User: The target is Activator of Hsp90 ATPase homologue 1/2-like C-terminal domain-containing protein, from unclassified Gemmatimonadota.

Target sequence: MSTRAESDVLVVRRLLPVPRQRVFAAWLDPESLARWMCPGQMTRATAEVDARVGGKFLIVMHHGDLSHEHRGEYLVIEPPSLLSFTWISAATDHQPTVVTVELQERGGGTELTLTHQRLPRARIGAHRSGWTDIVRKLEVELTASK

Starting binder sequence: MSDEDLFESPKAKKIVRYFRMLLERYRDDPEWRKLIFDAYRIRIRSLPPKEYEEVLRYIDEVERR

Predicted starting complex, target first:
């Protein structure tokens, strides 16, 4: 495969000091998602989740009076190690994209790798920043609730 | 005989079963089919190398249909 200068695939990695089972559960729990699935200065999310392969979700991120809808469908649910879902929003130019979350055991913690494919090239930078911040908030969420 | 029976390991069988289920649901939707192929090419990376190559070949064959 000949690649362009950089891959069209976004990758974000983070080492989390909690077991994979807790990290995995947070990605499918609407109450948990509502606390951490919003980047930056967005104040809160709301989440509706049908946590099964072929199930759908709606996550709404709130910023003041504005809301940003993110919709998708679960393609892979393999606890505790792998979750994949489609991701469609105004920030994907309403194009369907796919996110995969891989969780690998590292001692007593978890290496999280998030891969986002089919993302429009102009949207990669903003999504890298957004996902990086969201995964940081996930760490805070999981370590605050020890 | 379903396509999952072409594979011996329980993990490979489960992967192929869900893959086919999603593709059948979206058989008339080329955009969603592309996303399913993308997701499952990542999914199979956790398989041992021989199984990975076998399931990848199967996925590639299905995509060409």
């Amino acid at each position: 495969m000949s690649t362009r200068a950089e891959s069209d695939v976004l990758v974000v990695r983070r080492l989390l000091p909690v077991p994979r089972q807790r990290v995995f559960a947070a990605w499918l729990d609407p109450e948990s998602l509502a606390r951490w699935m919003c980047p930056g200065q967005m104040t809160r999310a709301t989440a509706e989740v049908d946590a099964r392969v072929g199930g759908k979700f709606l996550i709404v991120m709130h910023h003041g009076d504005l809301s940003h809808e993110h919709r998708g469908e679960y393609l892979v649910i393999e606890p505790p190690s792998l979750l994949s879902f489609t991701w469609i929003s105004a920030a994907t130019d309403h194009q369907p994209t796919v996110v995969t979350v891989e969780l690998q055991e590292r001692g007593g913690g978890t290496e999280l790798t998030l891969t986002h494919q089919r993302l429009p090239r102009a949207r990669i930078g903003a999504h890298r920043s957004g996902w990086t911040d969201i995964v940081r908030k996930l760490e805070v969420e999981l370590t605050a609730s020890k | 005989m379903s396509d999952e029976d072409l594979f011996e390991s329980p993990k490979a069988k489960k992967i192929v079963r869900y893959f086919r289920m999603l593709l059948e649901r979206y058989r008339d939707d080329p955009e969603w089919r592309k996303l399913i192929f993308d997701a499952y090419r990542i999914r199979i990376r956790s398989l041992p190398p021989k199984e990975y190559e076998e399931v990848l070949r199967y996925i590639d064959e299905v995509e060409r249909r």

All structures and binding changes here are computed predictions, not measurements.

The first mutant is L22Y, in the binder's first helix, where Leu22 packs on the target's Val53 and Leu75. Is predicted binding stronger or weaker?

Advisor: Weaker. No reliable pose emerges, so the new contacts are unknown. Tyrosine may be too bulky for the space leucine fills. The starting design remains the template on which substitutions are made.

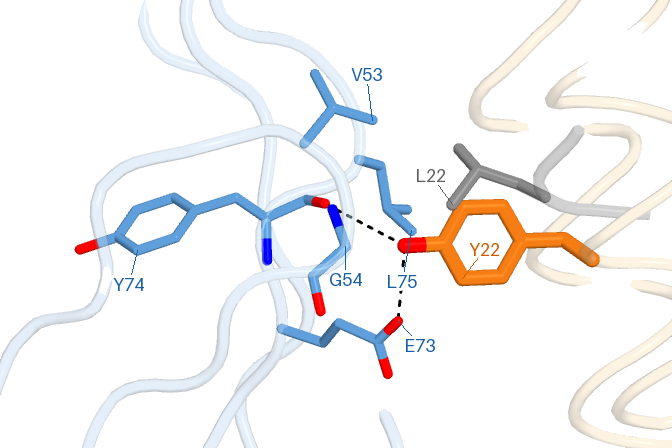
L22Y near the target's Val53, Glu73 and Leu75, with the old side chain gray, the new one orange and target residues blue. Dashes in these pictures mark polar contacts in a single prediction; the text goes by what most predictions agree on, which may be fewer bonds.

User: The binder's Tyr18, in the same helix, rests on the target's Val53. What is Y18E expected to do to the interaction?

Advisor: Tighten it greatly. Glu18 still packs on Val53, and the binder's Lys11 gains a salt bridge to the target's Glu78. Shedding the ring may let the helix settle better, though the local contact hardly explains so large a gain. This mutant becomes the template.

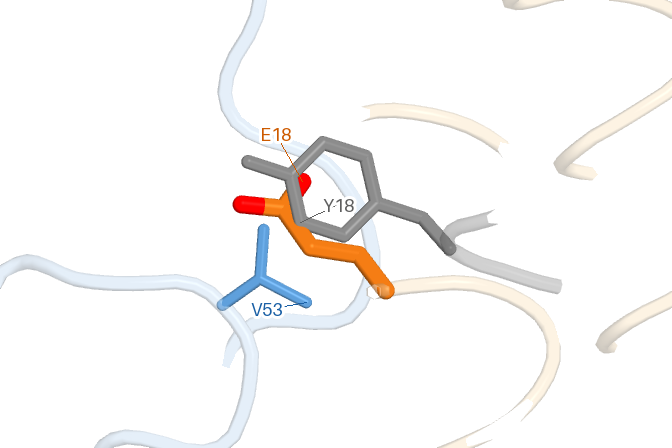
Y18E beside the target's Val53.

User: Arg43, in the binder's second helix, packs on the target's Val76 and forms a salt bridge with Glu78. Would R43Q tighten or loosen the modelled grip?

Advisor: Loosen it sharply. Gln43 keeps the Val76 contact and hydrogen-bonds to Glu78, but a neutral amide is probably a poor replacement for a positive charge opposite that carboxylate. Arg43 stays.

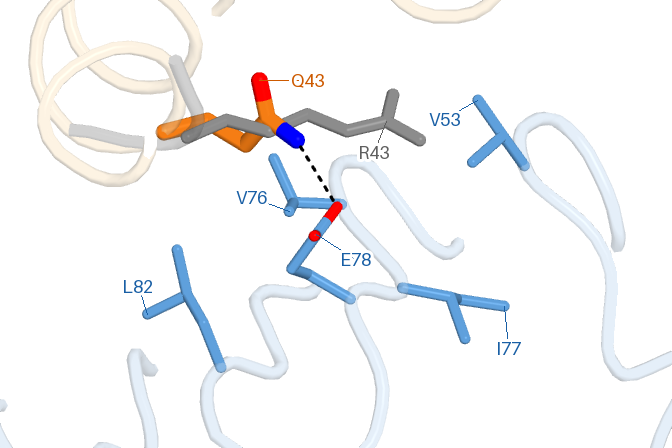
R43Q with the target's Val76, Glu78 and Leu82.

User: Leu35, also in the second helix, lies against the target's Val98 and Arg118. Is the L35K mutant predicted to bind more strongly or more weakly?

Advisor: Much more weakly. Lys35 touches both and hydrogen-bonds to the target's Pro96 backbone, but it brings a positive charge near Arg118, which loses its salt bridge with the binder's Glu31. Repulsion and a polar group on a hydrophobic patch probably both hurt. Leu35 is kept.

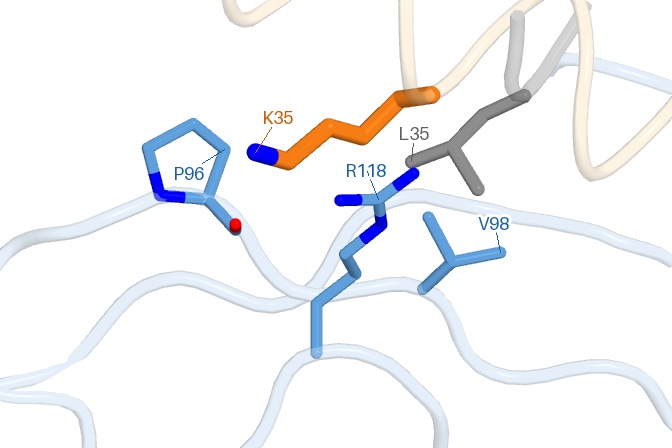
L35K with the target's Pro96, Val98 and Arg118.

User: The template's Glu18 packs on the target's Val53. Say what E18N does to the predicted interaction.

Advisor: It loosens it considerably. Asn18 still meets Val53, while the binder's Ile42 loses touch with the target's Leu82. Asparagine's poor fit in helices might contribute, but the contacts offer no clear explanation. Glu18 stays.

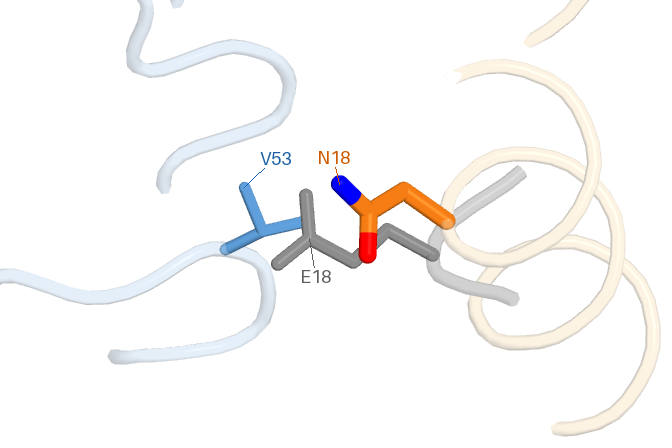
E18N beside the target's Val53.

User: Would E18I, putting a hydrophobic side chain at that same Val53 contact, tighten or loosen the computed grip?

Advisor: Neither, likely. Ile18 only grazes Val53, and other contacts are traded: the binder's Leu35 gains the target's Thr86 and Thr97, for example, while its Met21 loses Val53. A negative charge is apparently not essential at 18. The template is unchanged.

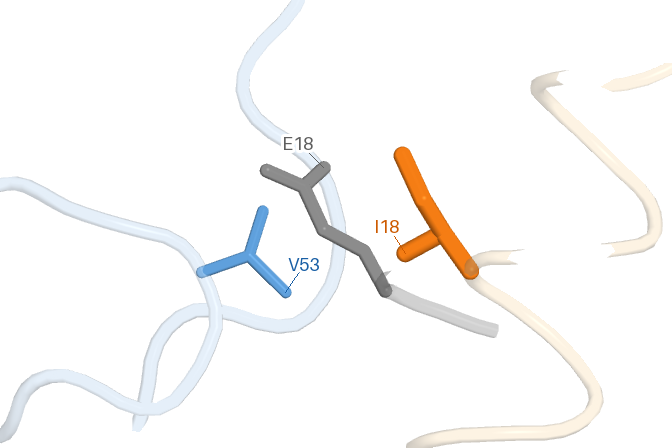
E18I next to the target's Val53.

User: R43I replaces the binder arginine that touches the target's Val76 and pairs with Glu78. Stronger or weaker binding in the prediction?

Advisor: Weaker. Ile43 packs on the target's Val76 and Ser84, and the binder shifts, with its Lys14 replacing Lys11 as a partner for Glu78. As with glutamine, the missing charge at 43 is the likely cost, so arginine remains.

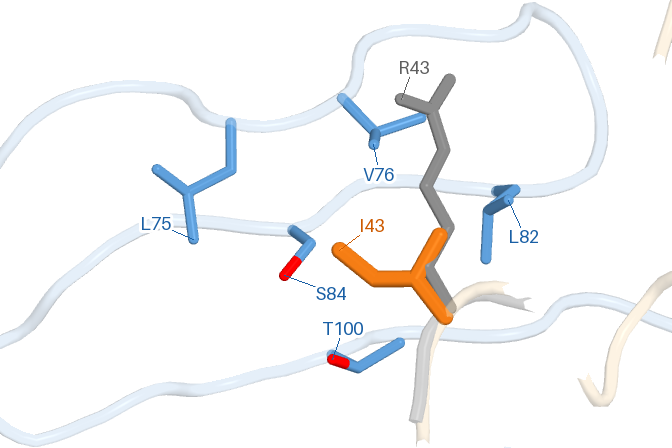
R43I, with the old binder laid onto the new pose, near the target's Val76, Leu82 and Ser84.

User: The next mutant combines E31W and D38L in the second helix. Glu31 packs on the target's Arg118 and forms a salt bridge with it, while Asp38 has no steady contact. What is the pair predicted to do?

Advisor: Tighten the interaction. Trp31 packs on the target's Pro96 and Arg118 and hydrogen-bonds to the Pro96 backbone. Leu38 lies against Gln117 and Arg118. Elsewhere, the binder's Ile42 moves from the target's Leu82 to Thr100, and the Lys11 salt bridge disappears. Broader packing plausibly outweighs the lost charge pairs, but this mutant cannot show which substitution is responsible. Both enter the template.

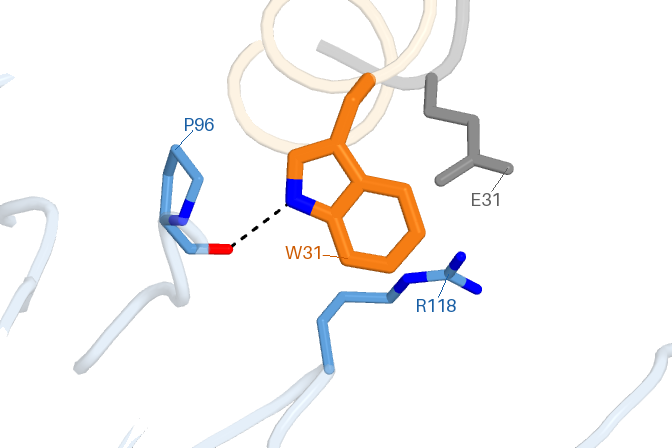
E31W with the target's Pro96 and Arg118.

User: Met21, in the binder's first helix, packs on the target's Val53. Would M21Q tighten or loosen the modelled hold?

Advisor: Loosen it. Gln21 makes no lasting contact with the target. It is about as long as methionine, but its polar end probably prefers water to valine's methyl groups. Met21 is retained.

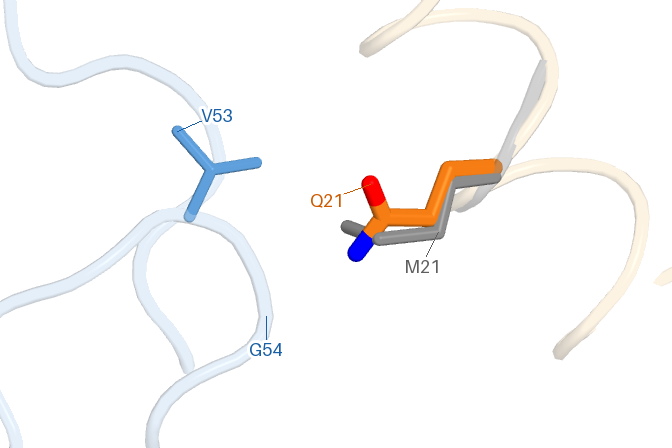
M21Q near the target's Val53 and Gly54.

User: E18D shortens the binder's acidic side chain on the target's Val53. Is predicted binding stronger or weaker?

Advisor: About equal. Asp18 keeps that contact, and the binder's Ile42 regains the target's Leu82. Glutamate, aspartate and isoleucine all serve here while tyrosine and asparagine fare badly, so neither charge nor size alone explains this position. The template keeps Glu18.

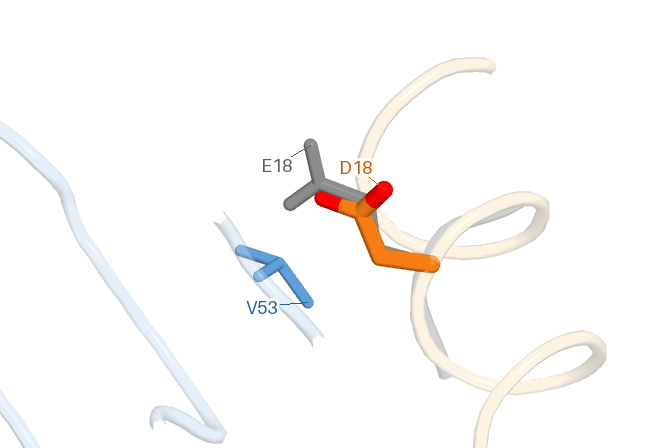
E18D beside the target's Val53.

User: What is M21F expected to do, with a ring replacing the methionine that leans on the target's Val53?

Advisor: Nothing notable; the interaction holds. Phe21 just brushes the target's Val53 and Gly54, and the binder's Arg25 gains packing on Gly54. Given the glutamine result, nonpolar character seems to matter more than exact shape at 21. Methionine stays.

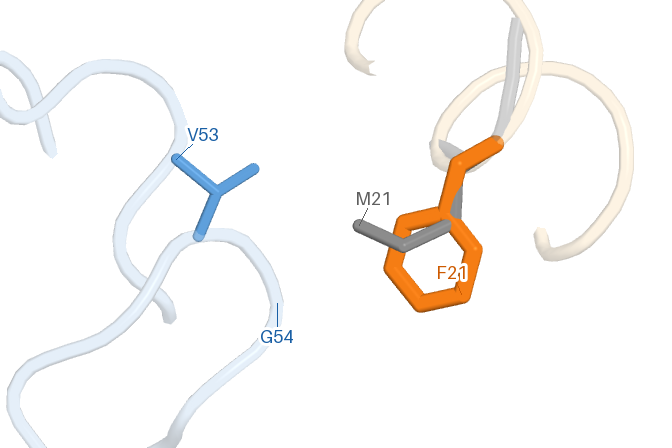
M21F near the target's Val53 and Gly54.

User: The binder's Leu35 now packs on the target's Pro96, Thr97, Val98 and Arg118. Would L35Q tighten or loosen the predicted grip?

Advisor: Loosen it greatly. Gln35 only skims the target's Gln117, the pose shifts, and the binder's Trp31 loses its packing and hydrogen bond with Pro96. Since a neutral polar residue does badly just as lysine does, losing the hydrophobic anchor is probably the shared problem. Leu35 stays.

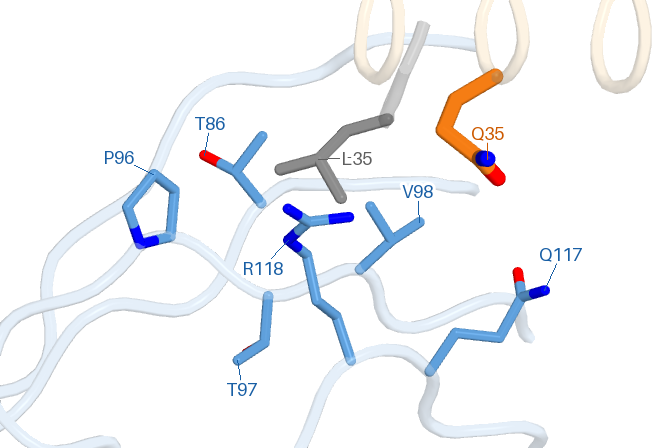
L35Q among the target's Pro96, Val98, Gln117 and Arg118.

User: Trp32, in the binder's second helix, packs on the target's Glu73, Thr86 and Pro96. Is computed binding stronger or weaker with W32Y?

Advisor: Stronger. Tyr32 keeps the packing on Thr86 and Pro96 and hydrogen-bonds to Glu73 and Thr86, while the binder's Trp31 gains the target's Gln95. A smaller side chain with a hydroxyl may suit this partly polar surface better. This mutant is the new template.

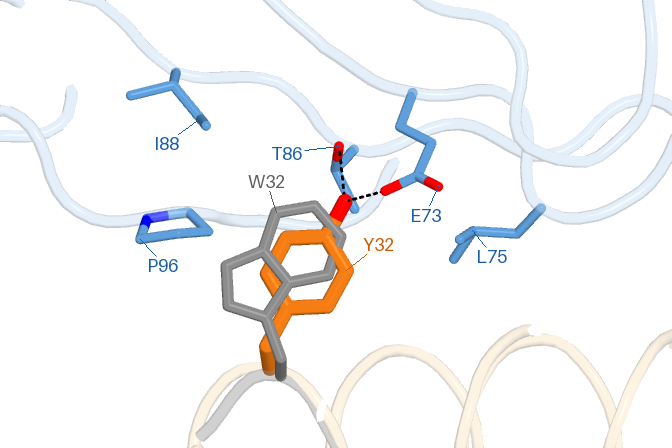
W32Y with the target's Glu73, Thr86 and Pro96.

User: Y32T removes that ring, which packs on the target's Thr86 and Pro96 and hydrogen-bonds to Glu73 and Thr86. What happens to the predicted interaction?

Advisor: It holds about level. Thr32 makes only faint contact with Pro96, and the binder's Arg25 gains packing on the target's Gly54 and Glu73. Tyrosine's hydrogen bonds thus appear dispensable, and its advantage may come largely from being less bulky than tryptophan. Tyr32 remains.

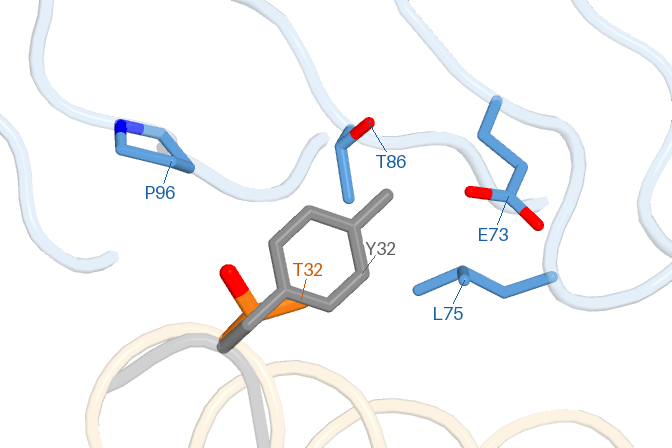
Y32T with the target's Glu73, Thr86 and Pro96.

User: The binder's Trp31 covers the target's Gln95, Pro96 and Arg118 and hydrogen-bonds to the Pro96 backbone. Would reverting it with W31E tighten or loosen the modelled grip?

Advisor: Neither, likely. Glu31 restores the salt bridge with Arg118, which may offset the lost packing. This hints that D38L supplies the double mutant's gain, although position 32 has changed in between. The template keeps Trp31.

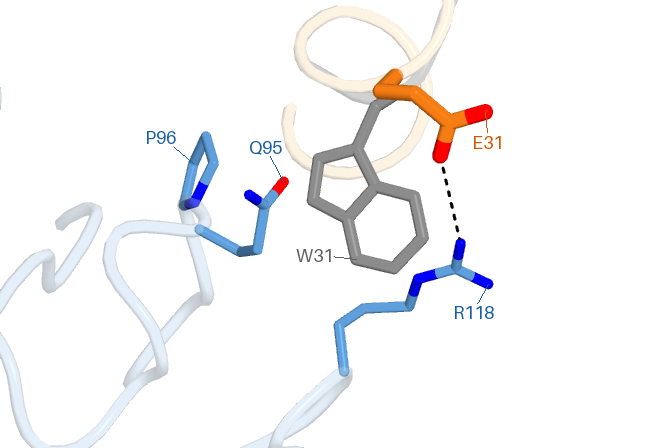
W31E near the target's Gln95, Pro96 and Arg118.

User: W31Q puts a neutral amide in place of the same tryptophan on the target's Gln95, Pro96 and Arg118. Stronger or weaker predicted binding?

Advisor: Neither; about equal. Gln31 hydrogen-bonds to Arg118. The position seems tolerant, since aromatic, acidic and neutral polar side chains each find a way to engage that arginine. Trp31 stays.

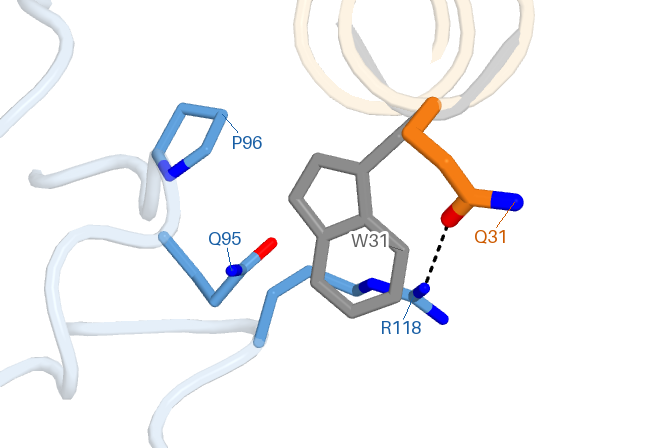
W31Q near the target's Gln95, Pro96 and Arg118.

User: Ala39, in the binder's second helix, touches the target's Leu75. Say what A39V is expected to do to the interaction.

Advisor: Nothing notable. Val39 keeps Leu75 and reaches the target's Val98, but the binder's Leu38 loses contact with Arg118. There seems to be room for valine, with the gain and loss roughly cancelling. Ala39 is kept.

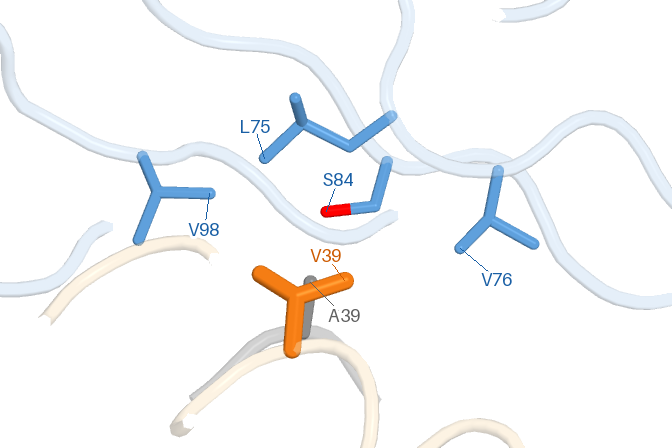
A39V with the target's Leu75, Val76, Ser84 and Val98.

User: Which design is best overall?

Advisor: The template carrying Y18E, E31W, W32Y and D38L. Its predicted binding is far stronger than the starting design's, and its interface is modelled with confidence.

Final sequence: MSDEDLFESPKAKKIVREFRMLLERYRDDPWYRKLIFLAYRIRIRSLPPKEYEEVLRYIDEVERR

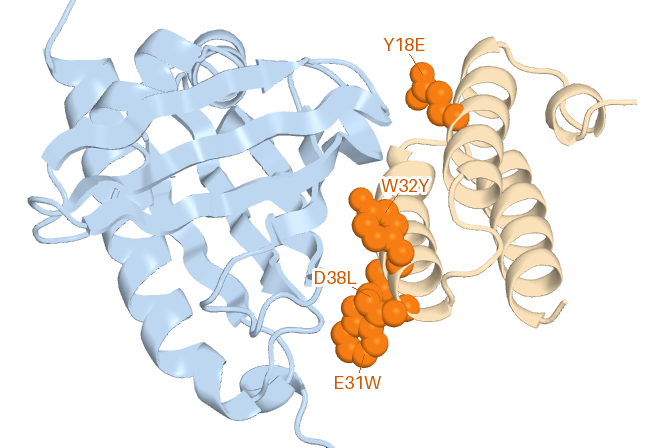
The final complex, with the target pale blue, the binder pale orange and the side chains that differ from the start as orange spheres.

User: What does this target want from a binder?

Advisor: The predictions favor hydrophobic anchors supported by a well-placed positive charge. The clearest preferences are the binder's Leu35, on the target's Pro96, Thr97, Val98 and Arg118, and its Arg43, paired with the target's Glu78. In the first helix, they favor Leu22 against the target's Val53 and Leu75, and nonpolar methionine or phenylalanine at 21. Leu38 probably helps by covering the target's Val98, Gln117 and Arg118, though it is never tested alone.

The binder's Arg25 and Tyr26 engage the target's Glu73, its Tyr40 hydrogen-bonds to the Leu75 backbone, and its Ile42 packs on Thr100, but no substitution probes their importance.

Other binder positions allow a choice: glutamate, aspartate or isoleucine at 18; tryptophan, glutamate or glutamine at 31; tyrosine or threonine at 32; and alanine or valine at 39. The predictions argue against polar or positive side chains at 35, losing the charge at 43, glutamine at 21, tyrosine at 22, tryptophan at 32, and tyrosine or asparagine at 18.